# Reading the interface between a minibinder and a META domain

The surface this binder covers runs across several strands of a META domain-containing protein from Paracoccaceae, where aromatic and aliphatic side chains lie beside loops bearing charged residues. It continues along the target's leucine-rich N-terminal helix. The binder is a 64-residue pair of helices joined by a loop.

Target sequence: MRRALLALPLALLACVQTPELRPYPWKLVSIGGKPFAATATFALDESGKRVSGQAPCNTWSGRIVTTPSPEWAIRDVVSTEMACPDLAAEQEFYAGLARATHMAVGIGYLRLTDTKGFTMEFVPLAP

Starting binder sequence: SQAKQMLIDYNLSAFIYHLQEMVKIYLKIMEENGGEPTDEQEKEFEEAEERVLESLARLMKALA

Predicted complex (target, then binder):
Amino acid sequence: MRRALLALPLALLACVQTPELRPYPWKLVSIGGKPFAATATFALDESGKRVSGQAPCNTWSGRIVTTPSPEWAIRDVVSTEMACPDLAAEQEFYAGLARATHMAVGIGYLRLTDTKGFTMEFVPLAP
Amino acid sequence: SQAKQMLIDYNLSAFIYHLQEMVKIYLKIMEENGGEPTDEQEKEFEEAEERVLESLARLMKALA
């Protein structure tokens, strides 16, 4: 509708309303420096205390812990229990999540890392 | 805290990304249709606007 397009600046001014919040998902594109061929996604909830997504065979969720060592980590990962041809890729994905101790986020990239050079690289999941 | 800063960065990135996507959709409508969107383009723009507002709300909560 024409008013919605002409209201582009006004829509930004209306940000005080509280719309339904949805996770902003990221898609895994590489792990350990090599391309990841299956589908895996990552999203942080609005509190910053829970993460969730799609793994190659299952949906998954976990908890962010902030203890002195490590100061940031993903723990208590739970998933549905489906088997599929990509289960090996799924196990690689979960192993990566268990290693990550840092999240770096910028425009168009999200990177999970450990202290030893391991990386998981994500891009925005296109709408 | 480190966790709070990561949350801020997460939602700031989301806001900027979705804002850029909404602007691209708007400019495409202006270029292709002289500012008269199709029904599909109008829906696409409204969905992009929702993502901008959602990510902005998340960012504002993270900054509080």

Every complex here is modelled, and every binding outcome is a prediction rather than a measurement. Edits are always in the binder, and each mutant is compared with the working design, the best so far, which changes only when a mutant beats it.

## Mutant 1

The edits are M to L at position 6, Y to Q at 10, and L to F at 56. M6 lies against target W72, H102 and M103, Y10 nestles among strand residues and hydrogen-bonds to target backbone, and L56 grazes target L12. Is this mutant predicted to hold on as well as before?

Result: No, it holds on less well in the model, finding no reliable placement. Losing the tyrosine ring may contribute, but the edits are not separated.

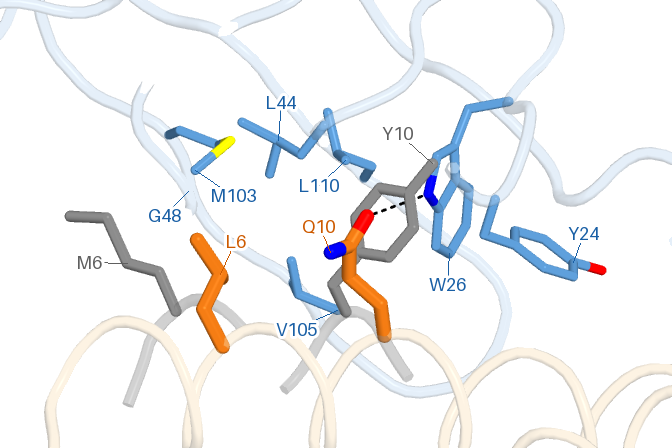
Y to Q at 10 and M to L at 6 near target W26, L44 and M103, with old side chains gray, new ones orange and target residues blue. Each close-up shows one of several predicted models, with close polar atoms joined by dashes; only those that persist from model to model count as bonds in the text.

## Mutant 2

Binder E36 pairs with target R2, E49 touches target A11, and R58 hydrogen-bonds to the target's L44 backbone. Is changing E to D at position 36, E to V at 49, and R to E at 58 an upgrade?

Result: No, it's a predicted downgrade, with uncertain docking. Glutamate at 58 may repel target E46.

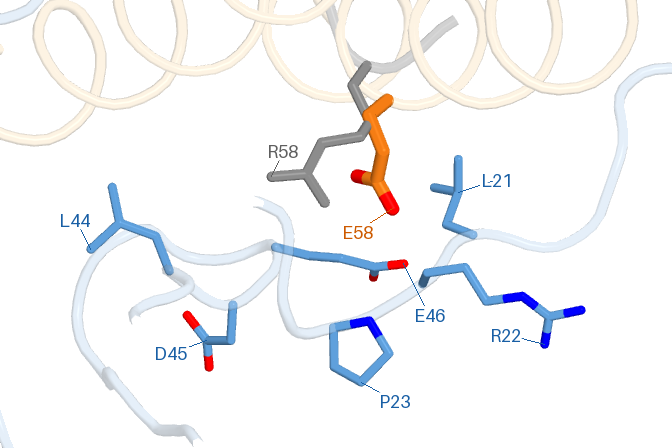
R to E at 58, near target L44, D45 and E46.

## Mutant 3

Binder K61 forms a salt bridge with target E46. True or false: K to A at position 61 boosts predicted affinity.

Result: False; predicted affinity goes down. No dependable binding mode emerges, suggesting that this charge pair helps anchor the second helix.

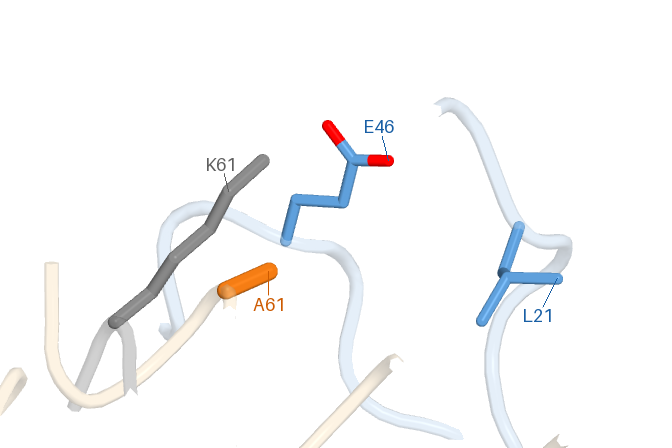
K to A at 61, near target L21 and E46.

## Mutant 4

Binder A14, on the first helix, rests against target Y24. Does A to N at position 14 make binding better?

Result: Yes, computed binding goes up, and this becomes the working design. N14 touches target W26 and hydrogen-bonds to it, while binder S13 also gains contact there. The amide probably helps by supplying a polar partner that alanine's methyl cannot.

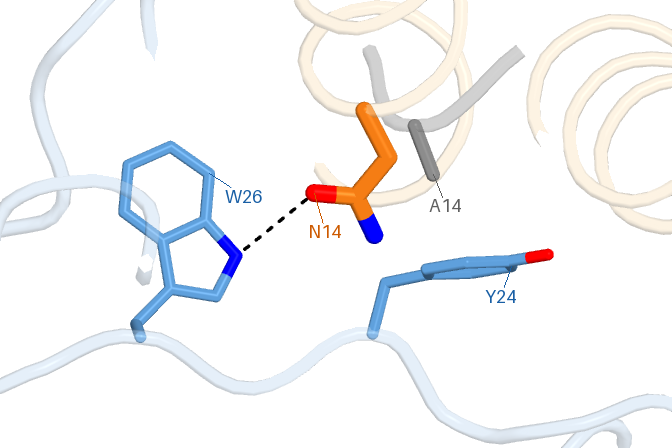
A to N at 14, near target Y24 and W26.

## Mutant 5

The edits are Y to S at position 17, E to S at 54, and A to S at 57. Y17 meets target P124, E54 bonds with target R22 and Y24, and A57 brushes target L21. Does the mutant still hold on as well?

Result: No, it is predicted to hold on less well. The serines only skim the target, so they may be too short to replace the lost ring contact and salt bridge.

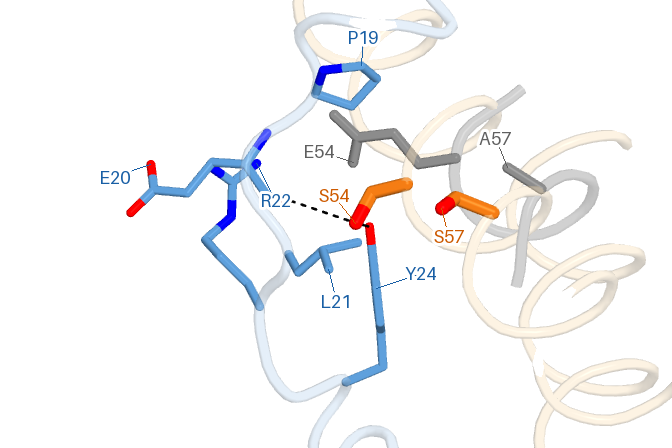
E to S at 54 and A to S at 57, near target L21, R22 and Y24.

## Mutant 6

Binder A3 grazes target T66 and W72, while binder M30 and E42 make no lasting contact. Is changing A to Y at position 3, M to L at 30, and E to W at 42 an upgrade?

Result: No, it's a computed downgrade. The binder's placement becomes uncertain, and the old contacts do not explain why.

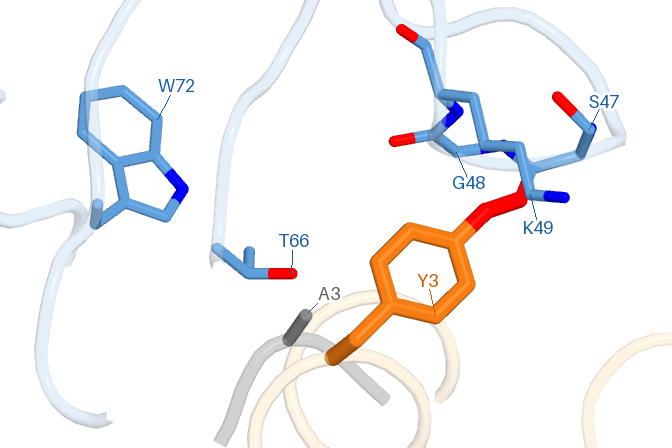
A to Y at 3, near target K49, T66 and W72.

## Mutant 7

Binder M6 sits against target W72, H102 and M103. True or false: M to V at position 6 raises affinity.

Result: False; predicted affinity falls sharply, with no convincing docked arrangement. Short, branched valine probably cannot reproduce methionine's flexible fit.

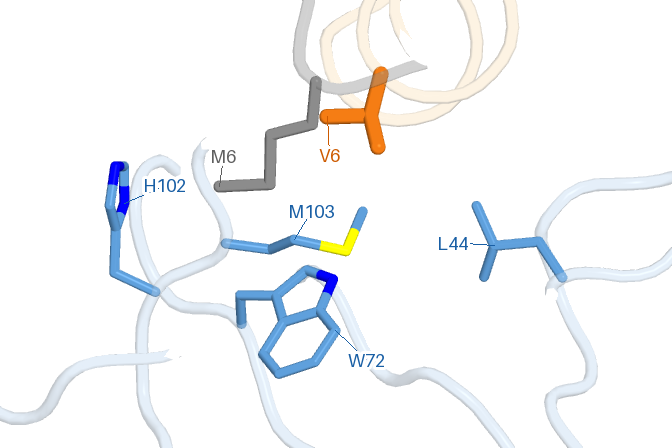
M to V at 6, near target W72, H102 and M103.

## Mutant 8

The edits are Y to K at position 10, N to I at 14, and L to V at 53. Y10 lies among target W26, L44 and M103, N14 bonds to target W26, and L53 touches target L12. Does binding improve?

Result: No, it is predicted to be far worse, with no settled placement. Putting charge in a hydrophobic site and removing the amide are both plausible causes.

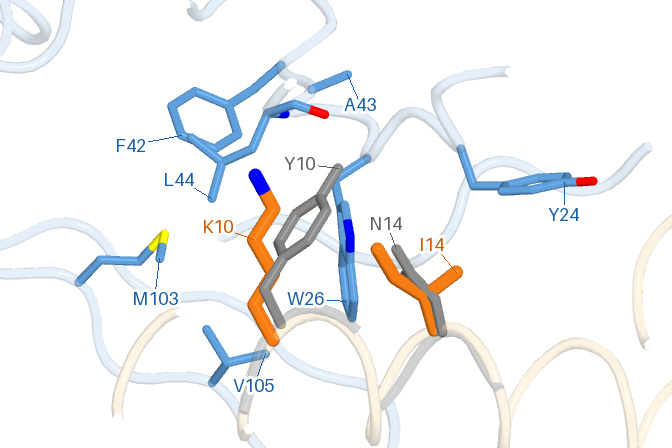
Y to K at 10 and N to I at 14, laid onto the earlier design's pose near target W26, L44 and M103.

## Mutant 9

The edits are H to D at position 18, E to Q at 50, and E to K at 54. H18 touches target Y24, E50 grazes it, and E54 hydrogen-bonds to it while pairing with target R22. Does the mutant still hold on as well?

Result: Yes, and far better by prediction, so it becomes the working design. The binder shifts: D18 takes over the salt bridge to target R22, K54 meets target P19, and Q50 brushes target T18. Binder Y10 now reaches target F42, and binder Y17 reaches target R22. Moving the acid to the first helix may allow better seating, though no edit can be credited alone.

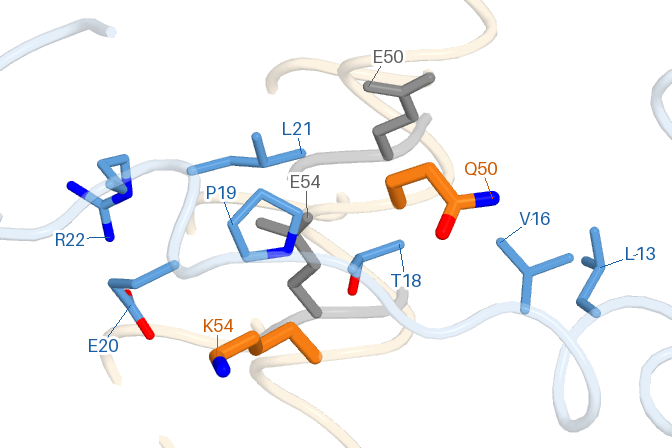
E to K at 54 and E to Q at 50, near target T18, P19 and R22.

## Mutant 10

The edits are M to L at position 6, F to L at 45, and E to Y at 47. M6 contacts target W72, H102 and M103, F45 meets target L5 and L6, and E47 has no regular partner. Is this an upgrade?

Result: No, it's a large predicted downgrade. In a shifted complex, binder L6 keeps only target W72, binder L45 leaves the target helix, and Y47 finds target P127. The lost packing probably outweighs that gain.

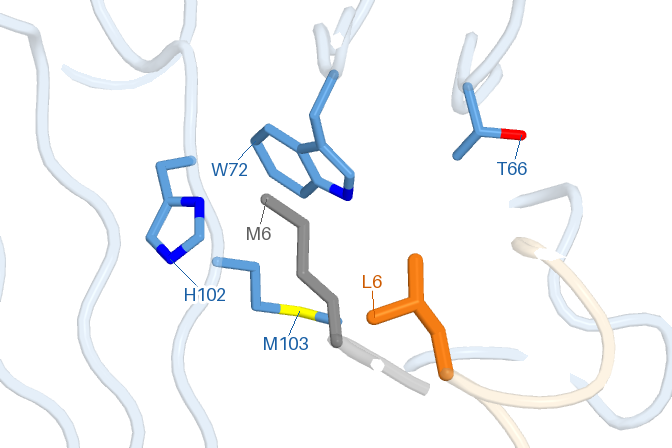
M to L at 6, near target W72, H102 and M103.

## Mutant 11

Binder Q2 makes only glancing contact with target E71 and H102. True or false: Q to E at position 2 boosts affinity.

Result: False; computed affinity drops steeply. The new acid lies near target E71, the binder moves, and its F45 loses target L6. Repulsion between like charges is the likely cause, even at the interface's edge.

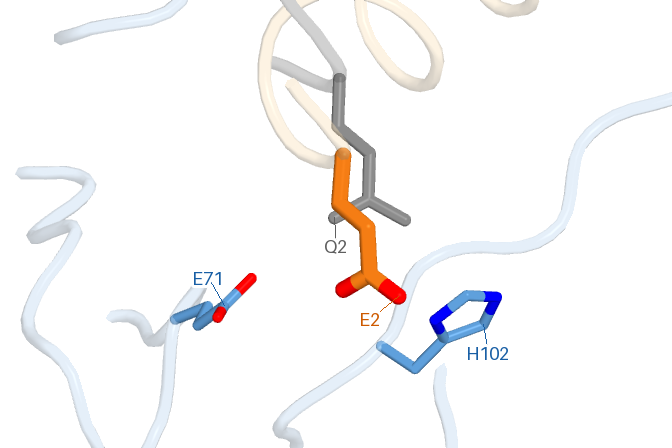
Q to E at 2, near target E71 and H102.

## Mutant 12

Binder N14 touches target P25 and bonds to target W26, while binder Q20 and E36 have no stable partners. Does changing N to Y at position 14, Q to N at 20, and E to R at 36 improve binding?

Result: No, modelled binding is far worse, and the docking is unresolved. Tyrosine may be too bulky to reproduce asparagine's hydrogen bond.

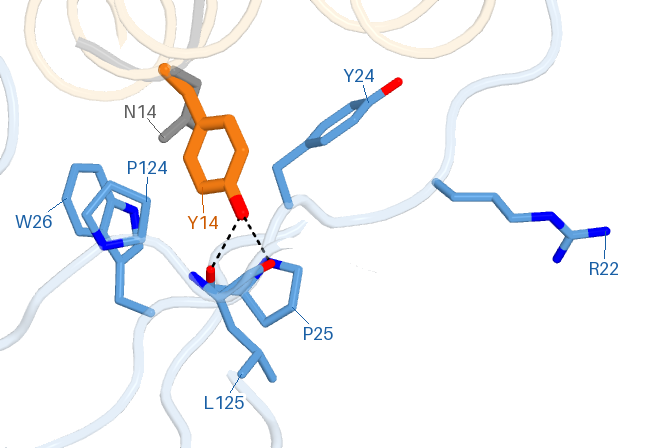
N to Y at 14, near target Y24, P25 and W26.

## Mutant 13

Binder Y10 fits among target W26, F42, A43, L44, M103 and L110, and hydrogen-bonds to the L44 backbone. With Y to V at position 10, does the binder hold on as well?

Result: No, it is expected to hold on far less well. V10 reaches only target L44 and V105, the binder shifts, and its N14 loses the bond to target W26. Valine probably leaves the site underfilled, and it has no hydroxyl to offer.

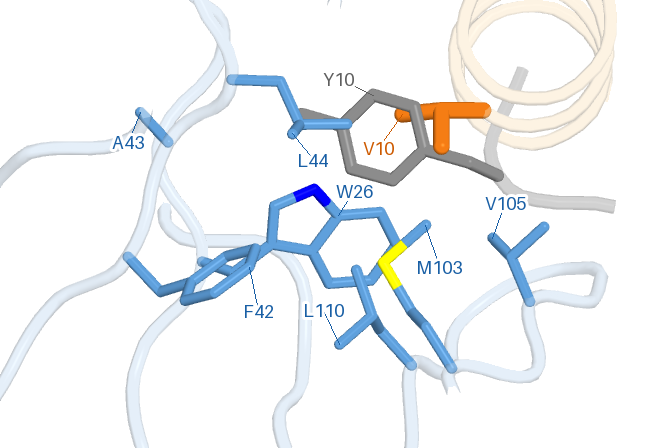
Y to V at 10, near target W26, F42, L44 and V105.

## Mutant 14

The edits are M to F at position 6, Y to I at 26, and Q to L at 50. M6 meets target W72, H102 and M103, Y26 touches target L6, and Q50 grazes target T18. Is this an upgrade?

Result: No, it's a large computed downgrade. The binder moves, F6 misses target H102, and neither I26 nor L50 keeps contact. A rigid ring at 6 and shorter reach at 26 may both contribute.

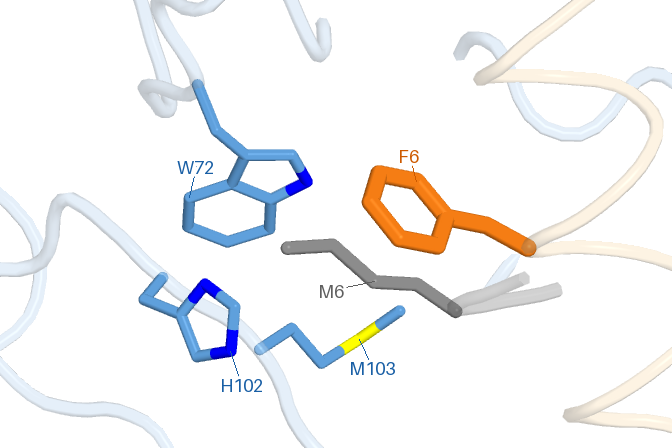
M to F at 6, near target W72, H102 and M103.

## Mutant 15

Binder Y10 fills the site beside target W26, I16 touches target I107, and R58 bonds to the target backbone at L44 and D45. True or false: Y to M at position 10, I to Y at 16, and R to Y at 58 together raise affinity.

Result: False; predicted affinity falls a long way, with no trustworthy placement. Losing the original hydrogen-bonding groups at 10 and 58 is one possible reason.

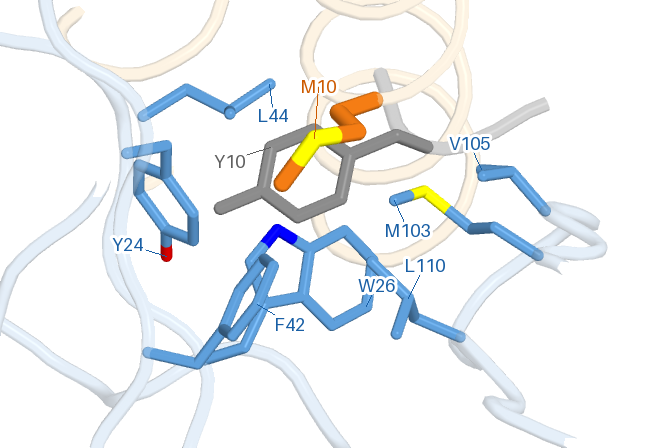
Y to M at 10, near target W26, F42 and L44.

## Mutant 16

Binder R51, on the second helix, lies along target L21, R22 and P127. Does R to Y at position 51 make binding better?

Result: No, predicted binding is worse. Y51 keeps target R22 and P127 but loses L21, and binder Y10 loses target F42. Arginine's flexible chain may follow these loops better than a ring does.

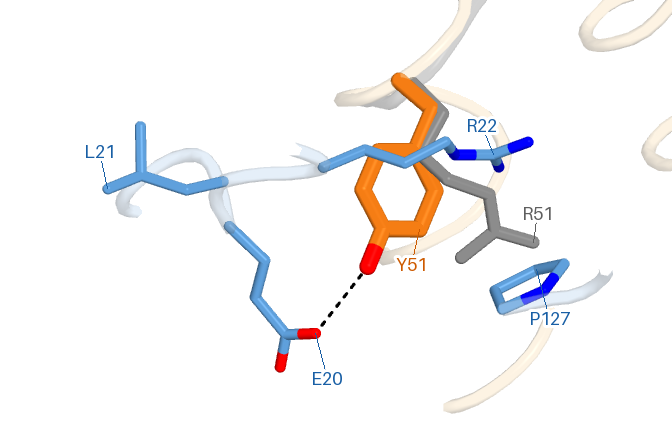
R to Y at 51, near target L21, R22 and P127.

## Mutant 17

The edits are A to N at position 3, E to A at 36, and K to R at 54. A3 skims target T66 and W72, E36 has no lasting contact, and K54 rests on target P19. Does the mutant hold on as well?

Result: No, its modelled hold is far weaker. R54 merely brushes target L21, N3 grazes target K49 and T66, and binder Y10 loses target F42 and A43. The binder's shift seems to disturb its central packing.

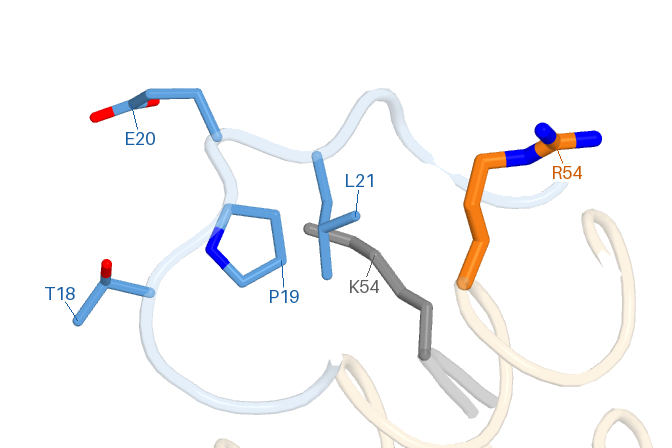
K to R at 54, near target P19 and L21.

## Mutant 18

Binder M6 tucks against target W72, H102 and M103. Is M to W at position 6 an upgrade?

Result: No, it's a large predicted downgrade. W6 gains target T66 but loses H102, and binder Y10 parts from target F42, A43 and M103. The bulky indole probably levers the first helix out of place.

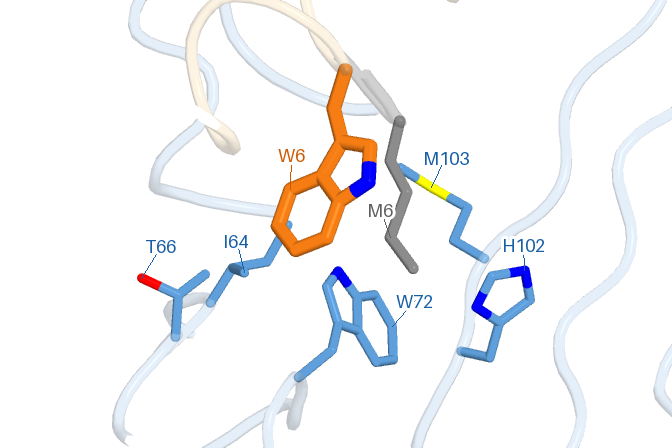
M to W at 6, near target T66, W72 and M103.

## Mutant 19

Binder K54 leans on target P19. True or false: K to R at position 54, on its own, boosts affinity.

Result: False; predicted affinity drops sharply. R54 moves to target L21, and the shifted binder loses contacts from M6 to target H102 and from Y10 to target F42 and A43. Charge is unchanged, so shape is the likely cause, and this edit could account for mutant 17 too.

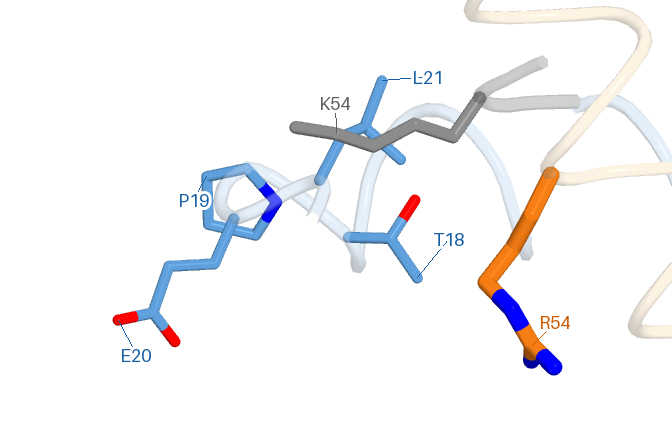
K to R at 54, near target P19, E20 and L21.

## What this target wants

The best design overall is mutant 9, predicted to bind far better than the start. It carries A to N at position 14, H to D at 18, E to Q at 50, and E to K at 54.

Final binder sequence: SQAKQMLIDYNLSNFIYDLQEMVKIYLKIMEENGGEPTDEQEKEFEEAEQRVLKSLARLMKALA

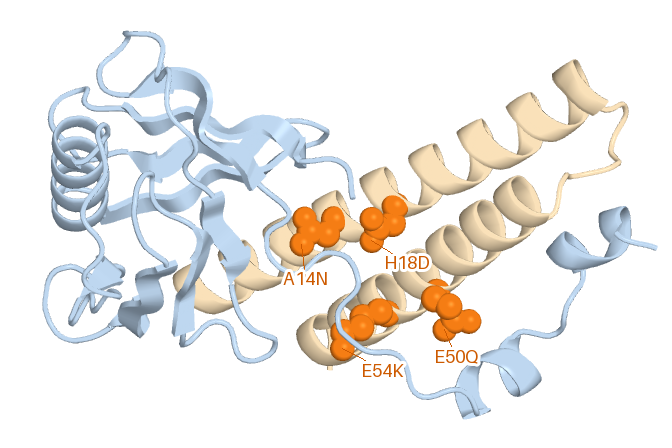
The whole final complex, with the target pale blue, the binder pale orange, and side chains that differ from the start as orange spheres.

On the binder's first helix, the predictions favor flexible methionine at 6 against target W72, H102 and M103, tyrosine at 10 to fill the hydrophobic site and bond to its backbone, and a small amide at 14 for target W26. They also favor an acid at 18 for target R22, though that edit is tested only in company.

On the second helix, they favor arginine at 51, lysine over arginine at 54, and lysine at 61 for target E46. Combined edits suggest, less firmly, keeping binder R58 for its backbone bonds and binder Y26 and F45 against the target's helix.

They disfavor an acid at 2 near target E71, valine at 6 or 10, and tryptophan at 6. Even a conservative edit elsewhere can lower predicted binding, apparently by unseating the binder's M6 and Y10.